The target is a sulfur carrier protein from Bacillota.

Target sequence: MIKVIIAVDENQKTFQTNFKDMTILELADELGIHKNTIGAVLVDGVPKKLHEKIRDNTEIYVLPILSGG

Starting nanobody, numbered sequentially along the chain: EVQLLESGGGEVQPGGSLRLSCAASGFTVSSRYMSWYRQAPGKQREWVSTISRRGTIMYAESVKGRFTISRDNAKNTLYLQMSSLRAEDTAVYYCATTEGNYGGVHYEDNYDYWGQGTLVTVKP

Predicted complex (target, then binder):
Amino acid sequence: MIKVIIAVDENQKTFQTNFKDMTILELADELGIHKNTIGAVLVDGVPKKLHEKIRDNTEIYVLPILSGG
Amino acid sequence: EVQLLESGGGEVQPGGSLRLSCAASGFTVSSRYMSWYRQAPGKQREWVSTISRRGTIMYAESVKGRFTISRDNAKNTLYLQMSSLRAEDTAVYYCATTEGNYGGVHYEDNYDYWGQGTLVTVKP
Repeated sequence: MIKVIIAVDENQKTFQTNFKDMTILELADELGIHKNTIGAVLVDGVPKKLHEKIRDNTEIYVLPILSGG
Repeated sequence: EVQLLESGGGEVQPGGSLRLSCAASGFTVSSRYMSWYRQAPGKQREWVSTISRRGTIMYAESVKGRFTISRDNAKNTLYLQMSSLRAEDTAVYYCATTEGNYGGVHYEDNYDYWGQGTLVTVKP
């Protein structure tokens, strides 16, 4: 299982998803997260690029584009 | 025309189990994102679980390890197997789908079609 934390606004959303052989971008697409809303992705606290493969038993933080609006 | 019909709700004791069904017509359950939502009296509708077209499964933290989403393509039906039920699981349960191929599967505004709901009551 992979824990996904979406911190798009003040209320982060956390959910569990099954592992599949896919990139972070492909996972985001399957979870309904628009690429254009993603500012950064941290995997177990380490920044990763969207084209990198996910790994089972990790925590993935999806951070929004950081701006005042 | 797309239609969704939930069934399987009822009264259950704490720690009990129920299986909800959502019979679909007008589309194939494997062709779209399908979700379960629930709404307790006086509360906002809450996302429970989603299965994507490609079989990616997602659960809210509150139901992790207790609920299982599945589908049966031959019967064109979505299921929610609920176990270890608690009083806080008391709600009307809805299934929902969207024609979109994304859309923040945990945001209810992205879902175009909803069933009428089936009531689950977990006794105190």

Nothing here has been measured at the bench: the structures and the effects on binding are all a model's predictions.

The first mutant is R54H, in the binder's CDR2. The model cannot place the starting design on the target with confidence, so R54 has no partners we can name. The mutant ranks lower, and the starting design remains the running best. The histidine version has no dependable placement either, which leaves no structural explanation.

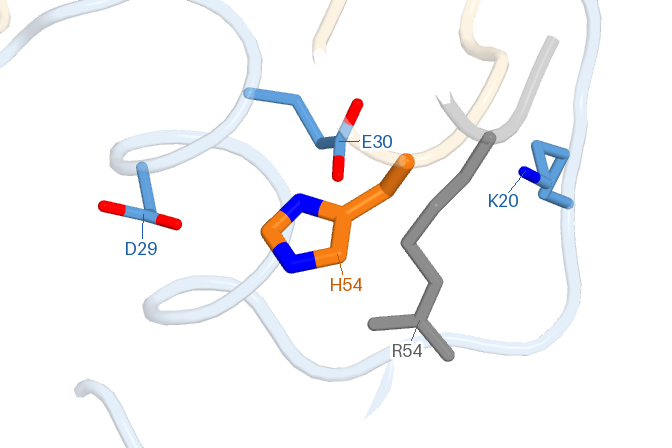
R54H near target K20, D29 and E30, with the old side chain in gray, the new one in orange and target residues in blue. Dashes in these pictures mark polar contacts in a single prediction; only those that persist from model to model count as bonds in the text.

H106F replaces a CDR3 histidine, also without defined contacts, with a nonpolar ring. The ranking hardly moves, and the substitution is not kept. F106 does settle against target I6, K13 and F15, a reasonable setting for an aromatic side chain, but those contacts bring no clear advantage.

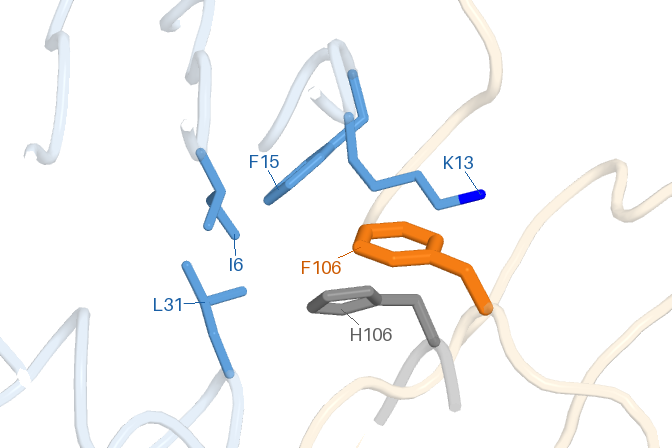
H106F with target I6, K13, F15 and L31.

Back in CDR2, M58K puts a positive charge in place of a methionine whose partners are unresolved. By the model, this mutant is less likely to bind. It finds no reliable pose, so a preference for a nonpolar residue here is only a guess.

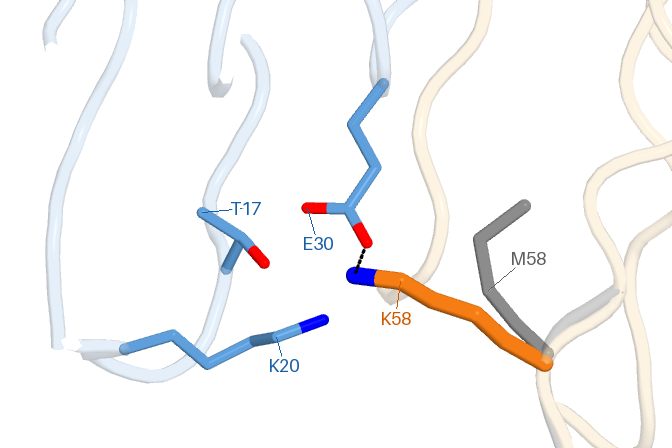
M58K near target T17, K20 and E30, with the old binder superposed on the new pose.

Next door, I57T exchanges an isoleucine with no assignable contacts for a smaller, polar residue that is also branched at the beta carbon. It ranks below the starting design and is set aside. The complex stays uncertain and offers no reason why.

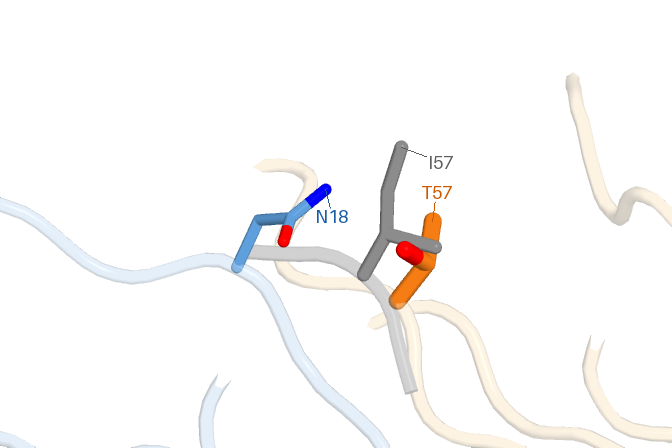
I57T beside target N18.

S52R swaps a small CDR2 serine, again without established partners, for a long cationic side chain. The modelled interaction gets weaker. With neither version docked convincingly, we cannot tell whether bulk or charge is responsible.

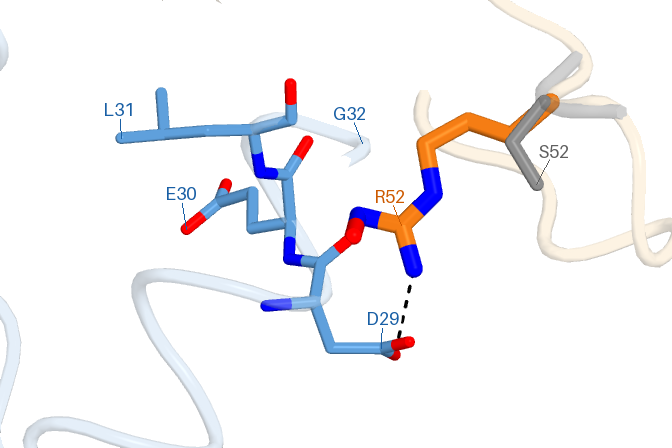
S52R near target D29, E30, L31 and G32, with the old binder overlaid on the new pose.

G104L adds a hydrophobic side chain to CDR3, where the glycine has no defined position against the target. This mutant ranks far higher and becomes the running best. The nanobody now takes up a definite pose, with L104 lying against target I6 and I33. Probably the leucine anchors the loop by covering a nonpolar patch that glycine cannot reach, and giving up a glycine may also stiffen the backbone.

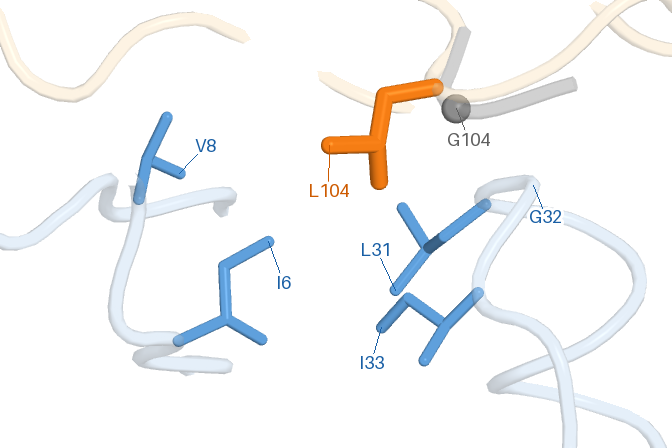
G104L among target I6, V8, L31, G32 and I33.

L104H turns that leucine, with its contacts to target I6 and I33, into histidine. The predicted interaction weakens sharply, so leucine stays. The defined pose disappears as well. Simply having a side chain at 104 does not seem to be enough, and a polar ring is presumably a poor match for the target's isoleucines.

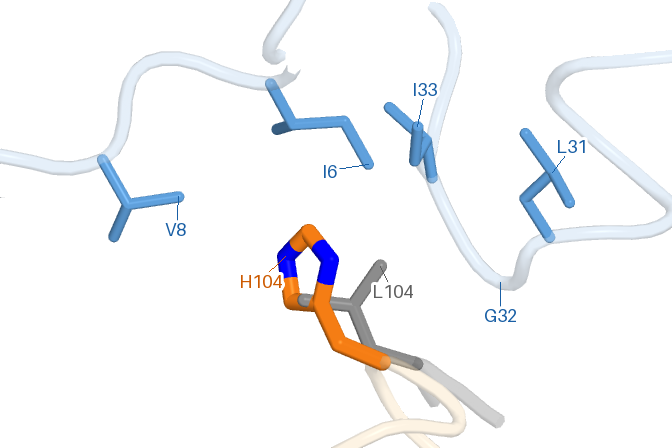
L104H with target I6, V8, L31, G32 and I33.

V105A trims the neighboring valine, which rests on target F15 and L31 and shares a main-chain hydrogen bond with L31. The model finds this mutant much less likely to bind and can no longer place it reliably. Alanine could make the same backbone bond, so the missing methyl groups are the likely cause: their packing may be what holds the backbone in position.

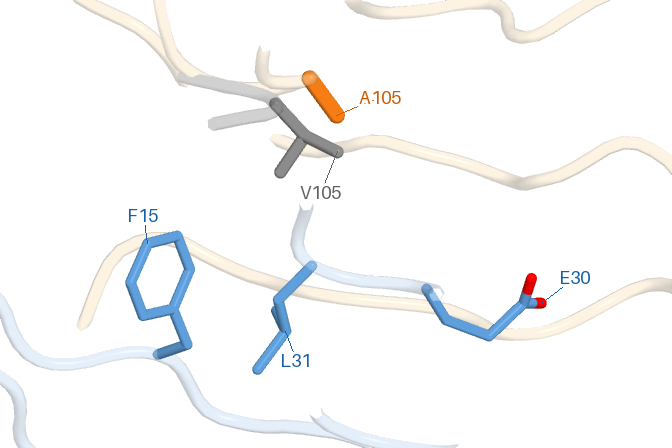
V105A superposed on the earlier design's pose, near target F15, E30 and L31.

In the running best, the binder's S52 hydrogen-bonds to target E30, and S52N replaces its hydroxyl with a larger amide. The mutant ranks far lower, and its docking becomes uncertain. Asparagine can donate hydrogen bonds too, which suggests a problem of room or geometry. That would fit the earlier result with the still larger arginine.

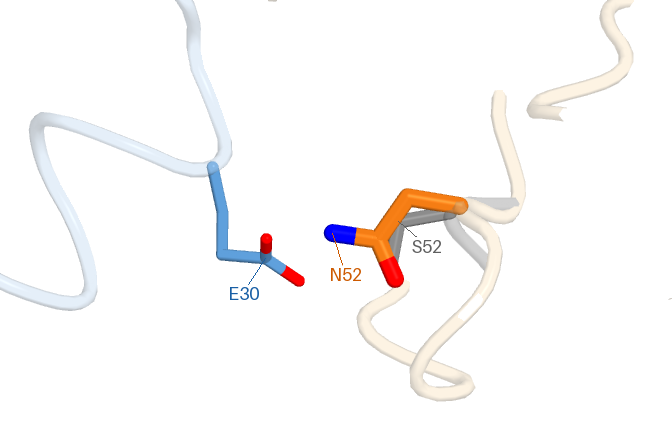
S52N overlaid on the earlier design's pose, beside target E30.

N101D makes an acid of a CDR3 asparagine that only grazes target D29 and G32. The modelled interaction becomes much weaker. D101 keeps no consistent contact with the target, and although the binder's L104 picks up target V8, that does not compensate. Since the shape changes so little, repulsion from target D29, and perhaps E30, is the natural suspect.

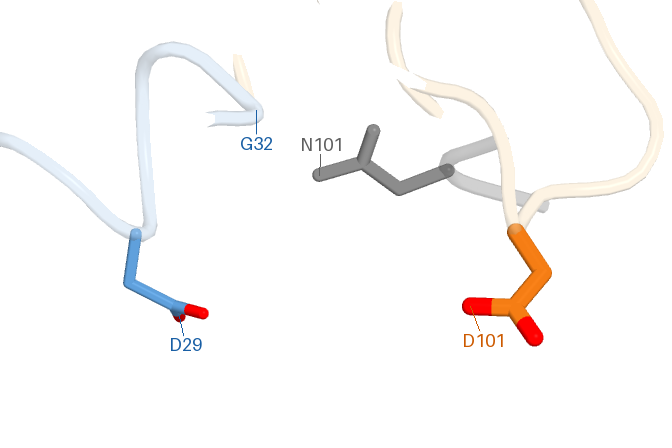
N101D with target D29 and G32.

G103L puts leucine at a CDR3 glycine that brushes target L31 and G32. This one falls far down the ranking and has no trustworthy pose. The loop may pass too close to the target here to fit a large side chain, or it may need a backbone conformation that glycine adopts easily. The same substitution thus has opposite effects at 103 and 104.

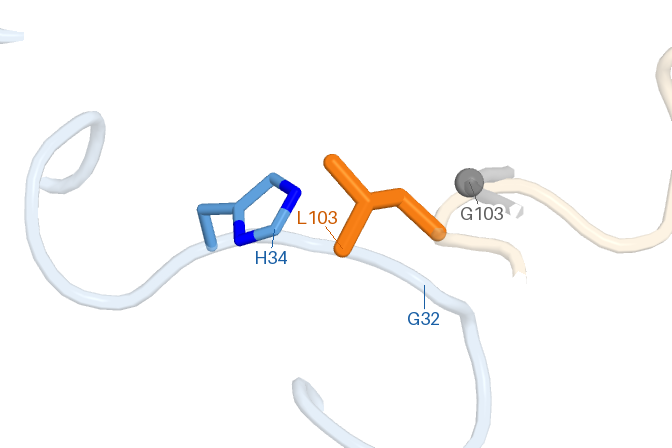
G103L placed on the earlier design's pose, near target G32 and H34.

Y59N shortens a CDR2 tyrosine that leans on target M1 while its backbone pairs with that of target Q16. Binding is predicted to be less likely, and the tyrosine is retained. N59 preserves the backbone hydrogen bond but loses M1, and the binder's E61 no longer packs against Q16. The ring seems to supply packing that main-chain pairing alone cannot replace.

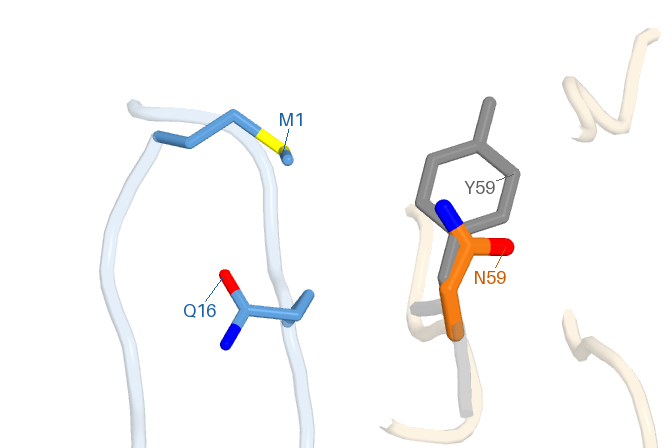
Y59N with target M1 and Q16.

M58I exchanges a flexible methionine, now in contact with target L31, for a branched residue of similar size. The modelled interaction gets much stronger, making M58I+G104L the running best. I58 keeps L31 and also meets target F15 and T17. Its compact shape probably fills this largely nonpolar site better, and beta branching favors the extended backbone with which its neighbors pair to the target. Such a site would also suit lysine poorly.

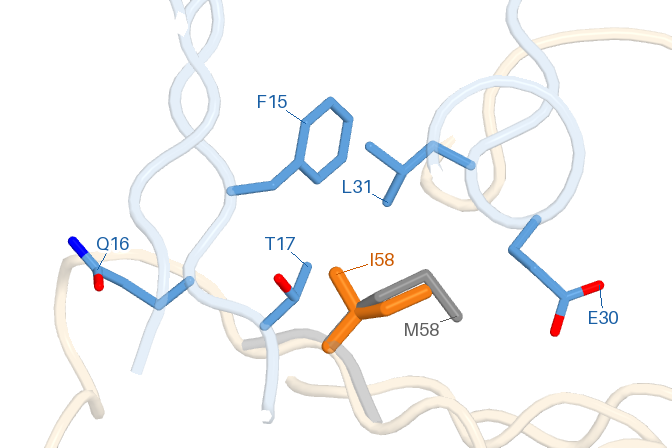
M58I among target F15, Q16, T17, E30 and L31.

L104P replaces the leucine lying on target I6 and I33 with proline. The mutant ranks lower and is dropped. P104 makes only glancing contact with target L31 and G32. Proline is nonpolar, but its side chain curls back onto the backbone, and it apparently lacks the reach to cover the isoleucines.

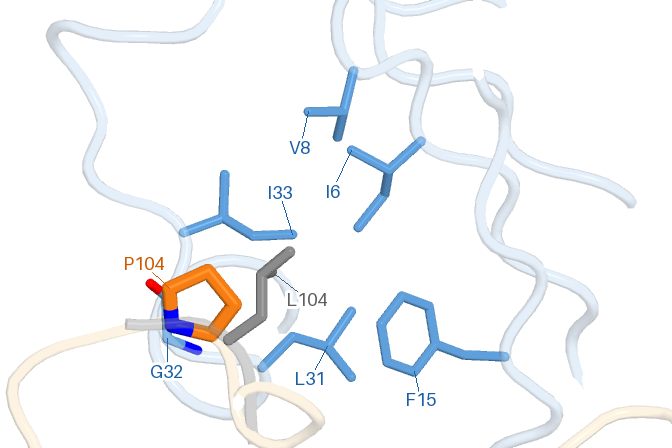
L104P with target I6, V8, F15, L31, G32 and I33.

H106R changes a histidine that, in the running best, sits against target K13 and F15. By the model, the arginine mutant is far less likely to bind, and no clear pose survives. A positive charge beside K13 is probably unfavorable, as is losing a compact ring next to F15. The tolerance of phenylalanine agrees with this, although that comparison uses the starting design.

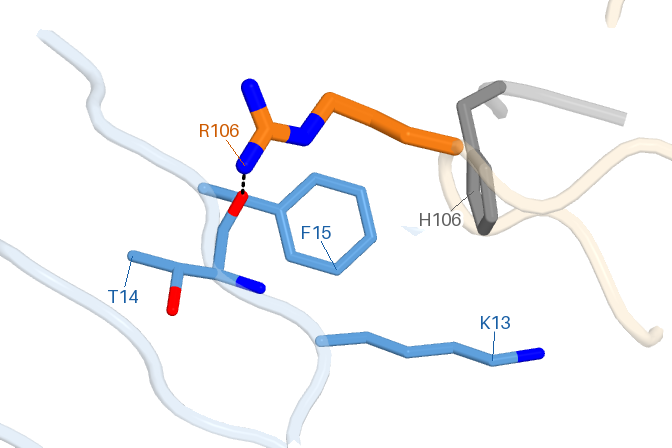
H106R near target K13, T14 and F15.

I57T is now made on M58I+G104L, where I57 touches target N18 and hydrogen-bonds to it through the backbone. The mutant ranks higher, and I57T+M58I+G104L becomes the running best. T57 keeps only the main-chain pairing with N18, while the binder's Y59 gains packing against target Q16. A smaller, polar residue may let this stretch of CDR2 settle more comfortably. The same substitution ranks lower in the starting design, so its benefit seems to depend on an interface already being in place.

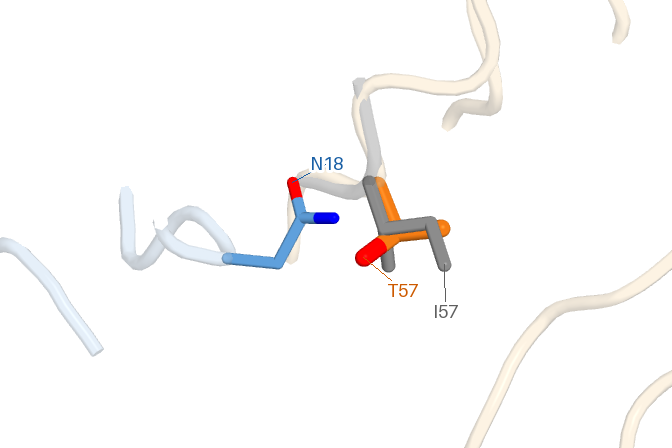
I57T alongside target N18.

I58T applies the same exchange to the isoleucine nestled against target F15, T17 and L31. Here the predicted interaction is far weaker, and the model loses confidence in the placement. Threonine retains the beta branch, so branching alone is not sufficient. Taken with methionine and lysine, it suggests that this site needs nonpolar bulk of a suitable shape.

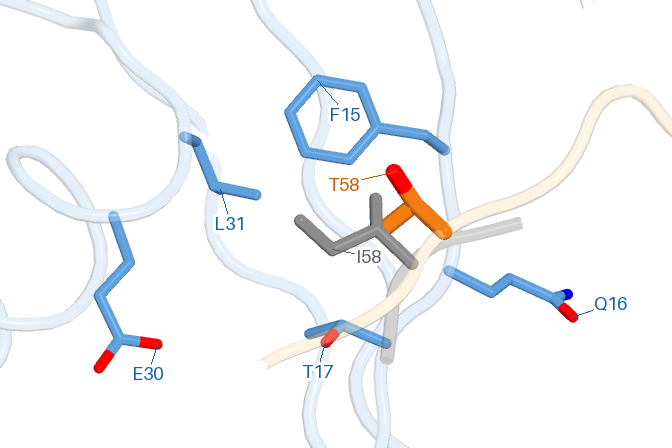
I58T with target F15, Q16, T17, E30 and L31.

L104P is tried on the current running best, in which the leucine contacts target F15 and I33. The mutant comes out less likely to bind in the prediction. Proline again merely skims target L31 and G32, and the binder's Y33 in CDR1 loses a hydrogen bond to target E30. Short reach remains the likely problem, and the change at Y33 hints that the disturbance spreads beyond CDR3.

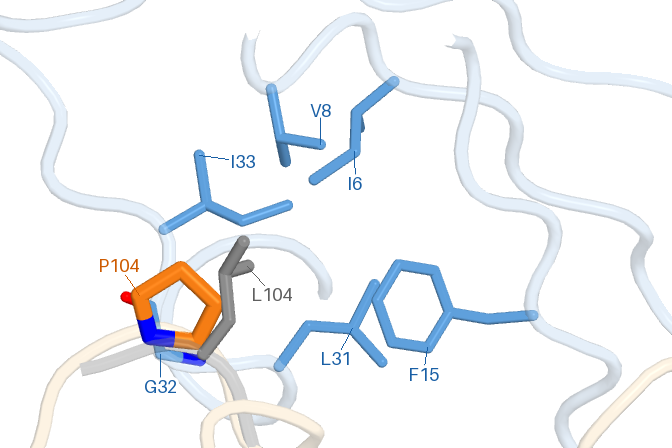
L104P among target I6, V8, F15, L31, G32 and I33.

T57S removes a methyl group from the threonine whose backbone pairs with target N18. The ranking is essentially unchanged, and threonine stays. S57 keeps the pairing and recovers the packing and additional backbone hydrogen bonding to N18 seen with isoleucine. Those contacts therefore do not explain the order of the variants; what serine and threonine share is a small, polar side chain.

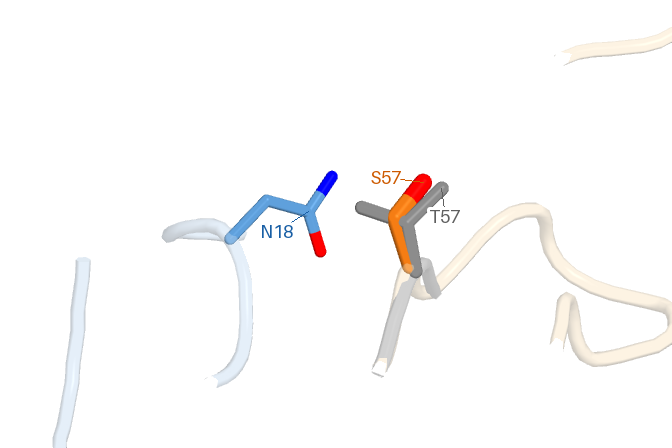
T57S beside target N18.

The best design overall is I57T+M58I+G104L, which ranks far above the start and has a confidently predicted interface.

Final sequence: EVQLLESGGGEVQPGGSLRLSCAASGFTVSSRYMSWYRQAPGKQREWVSTISRRGTTIYAESVKGRFTISRDNAKNTLYLQMSSLRAEDTAVYYCATTEGNYGLVHYEDNYDYWGQGTLVTVKP

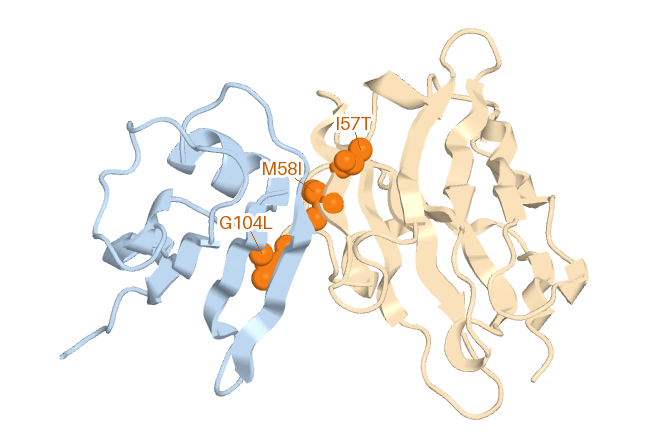
The final complex, with the target in pale blue, the binder in pale orange and the side chains that differ from the start as orange spheres.

What the predictions favor on this target is, above all, nonpolar cover for the surface formed by its F15, L31 and I33. The binder supplies this from CDR2 with I58 and from CDR3 with L104 and V105, and the large gains come at 58 and 104. Isoleucine is preferred to methionine at 58, position 104 calls for the reach of leucine, and 105 needs more bulk than alanine offers. Polar or charged residues at 58, and glycine, histidine or proline at 104, are best avoided. Beside this core, the binder's H106 and framework W47 lie against target K13 and F15, and a ring appears to suit 106 much better than arginine.

Polar contacts border that patch. The backbone at binder positions 57 and 59 pairs with target N18 and Q16. Once the core is in place, the model favors threonine or serine at 57, and it prefers tyrosine to asparagine at 59, where the ring reaches target M1. The binder's E61 and K64 also meet Q16, while its Y33, S52 and T56 hydrogen-bond to target E30. Binder R54 rests against that glutamate and bonds to target K20 through its backbone. Position 52 seems to need a small hydrogen-bond donor, whereas the roles of Y33, W47, T56, E61 and K64 rest on the modelled structure alone, since none is varied.

Even lightly engaged positions are constrained. The predictions favor keeping glycine at binder position 103, where leucine is costly, and a neutral residue at 101, where a negative charge would face the target's acidic D29.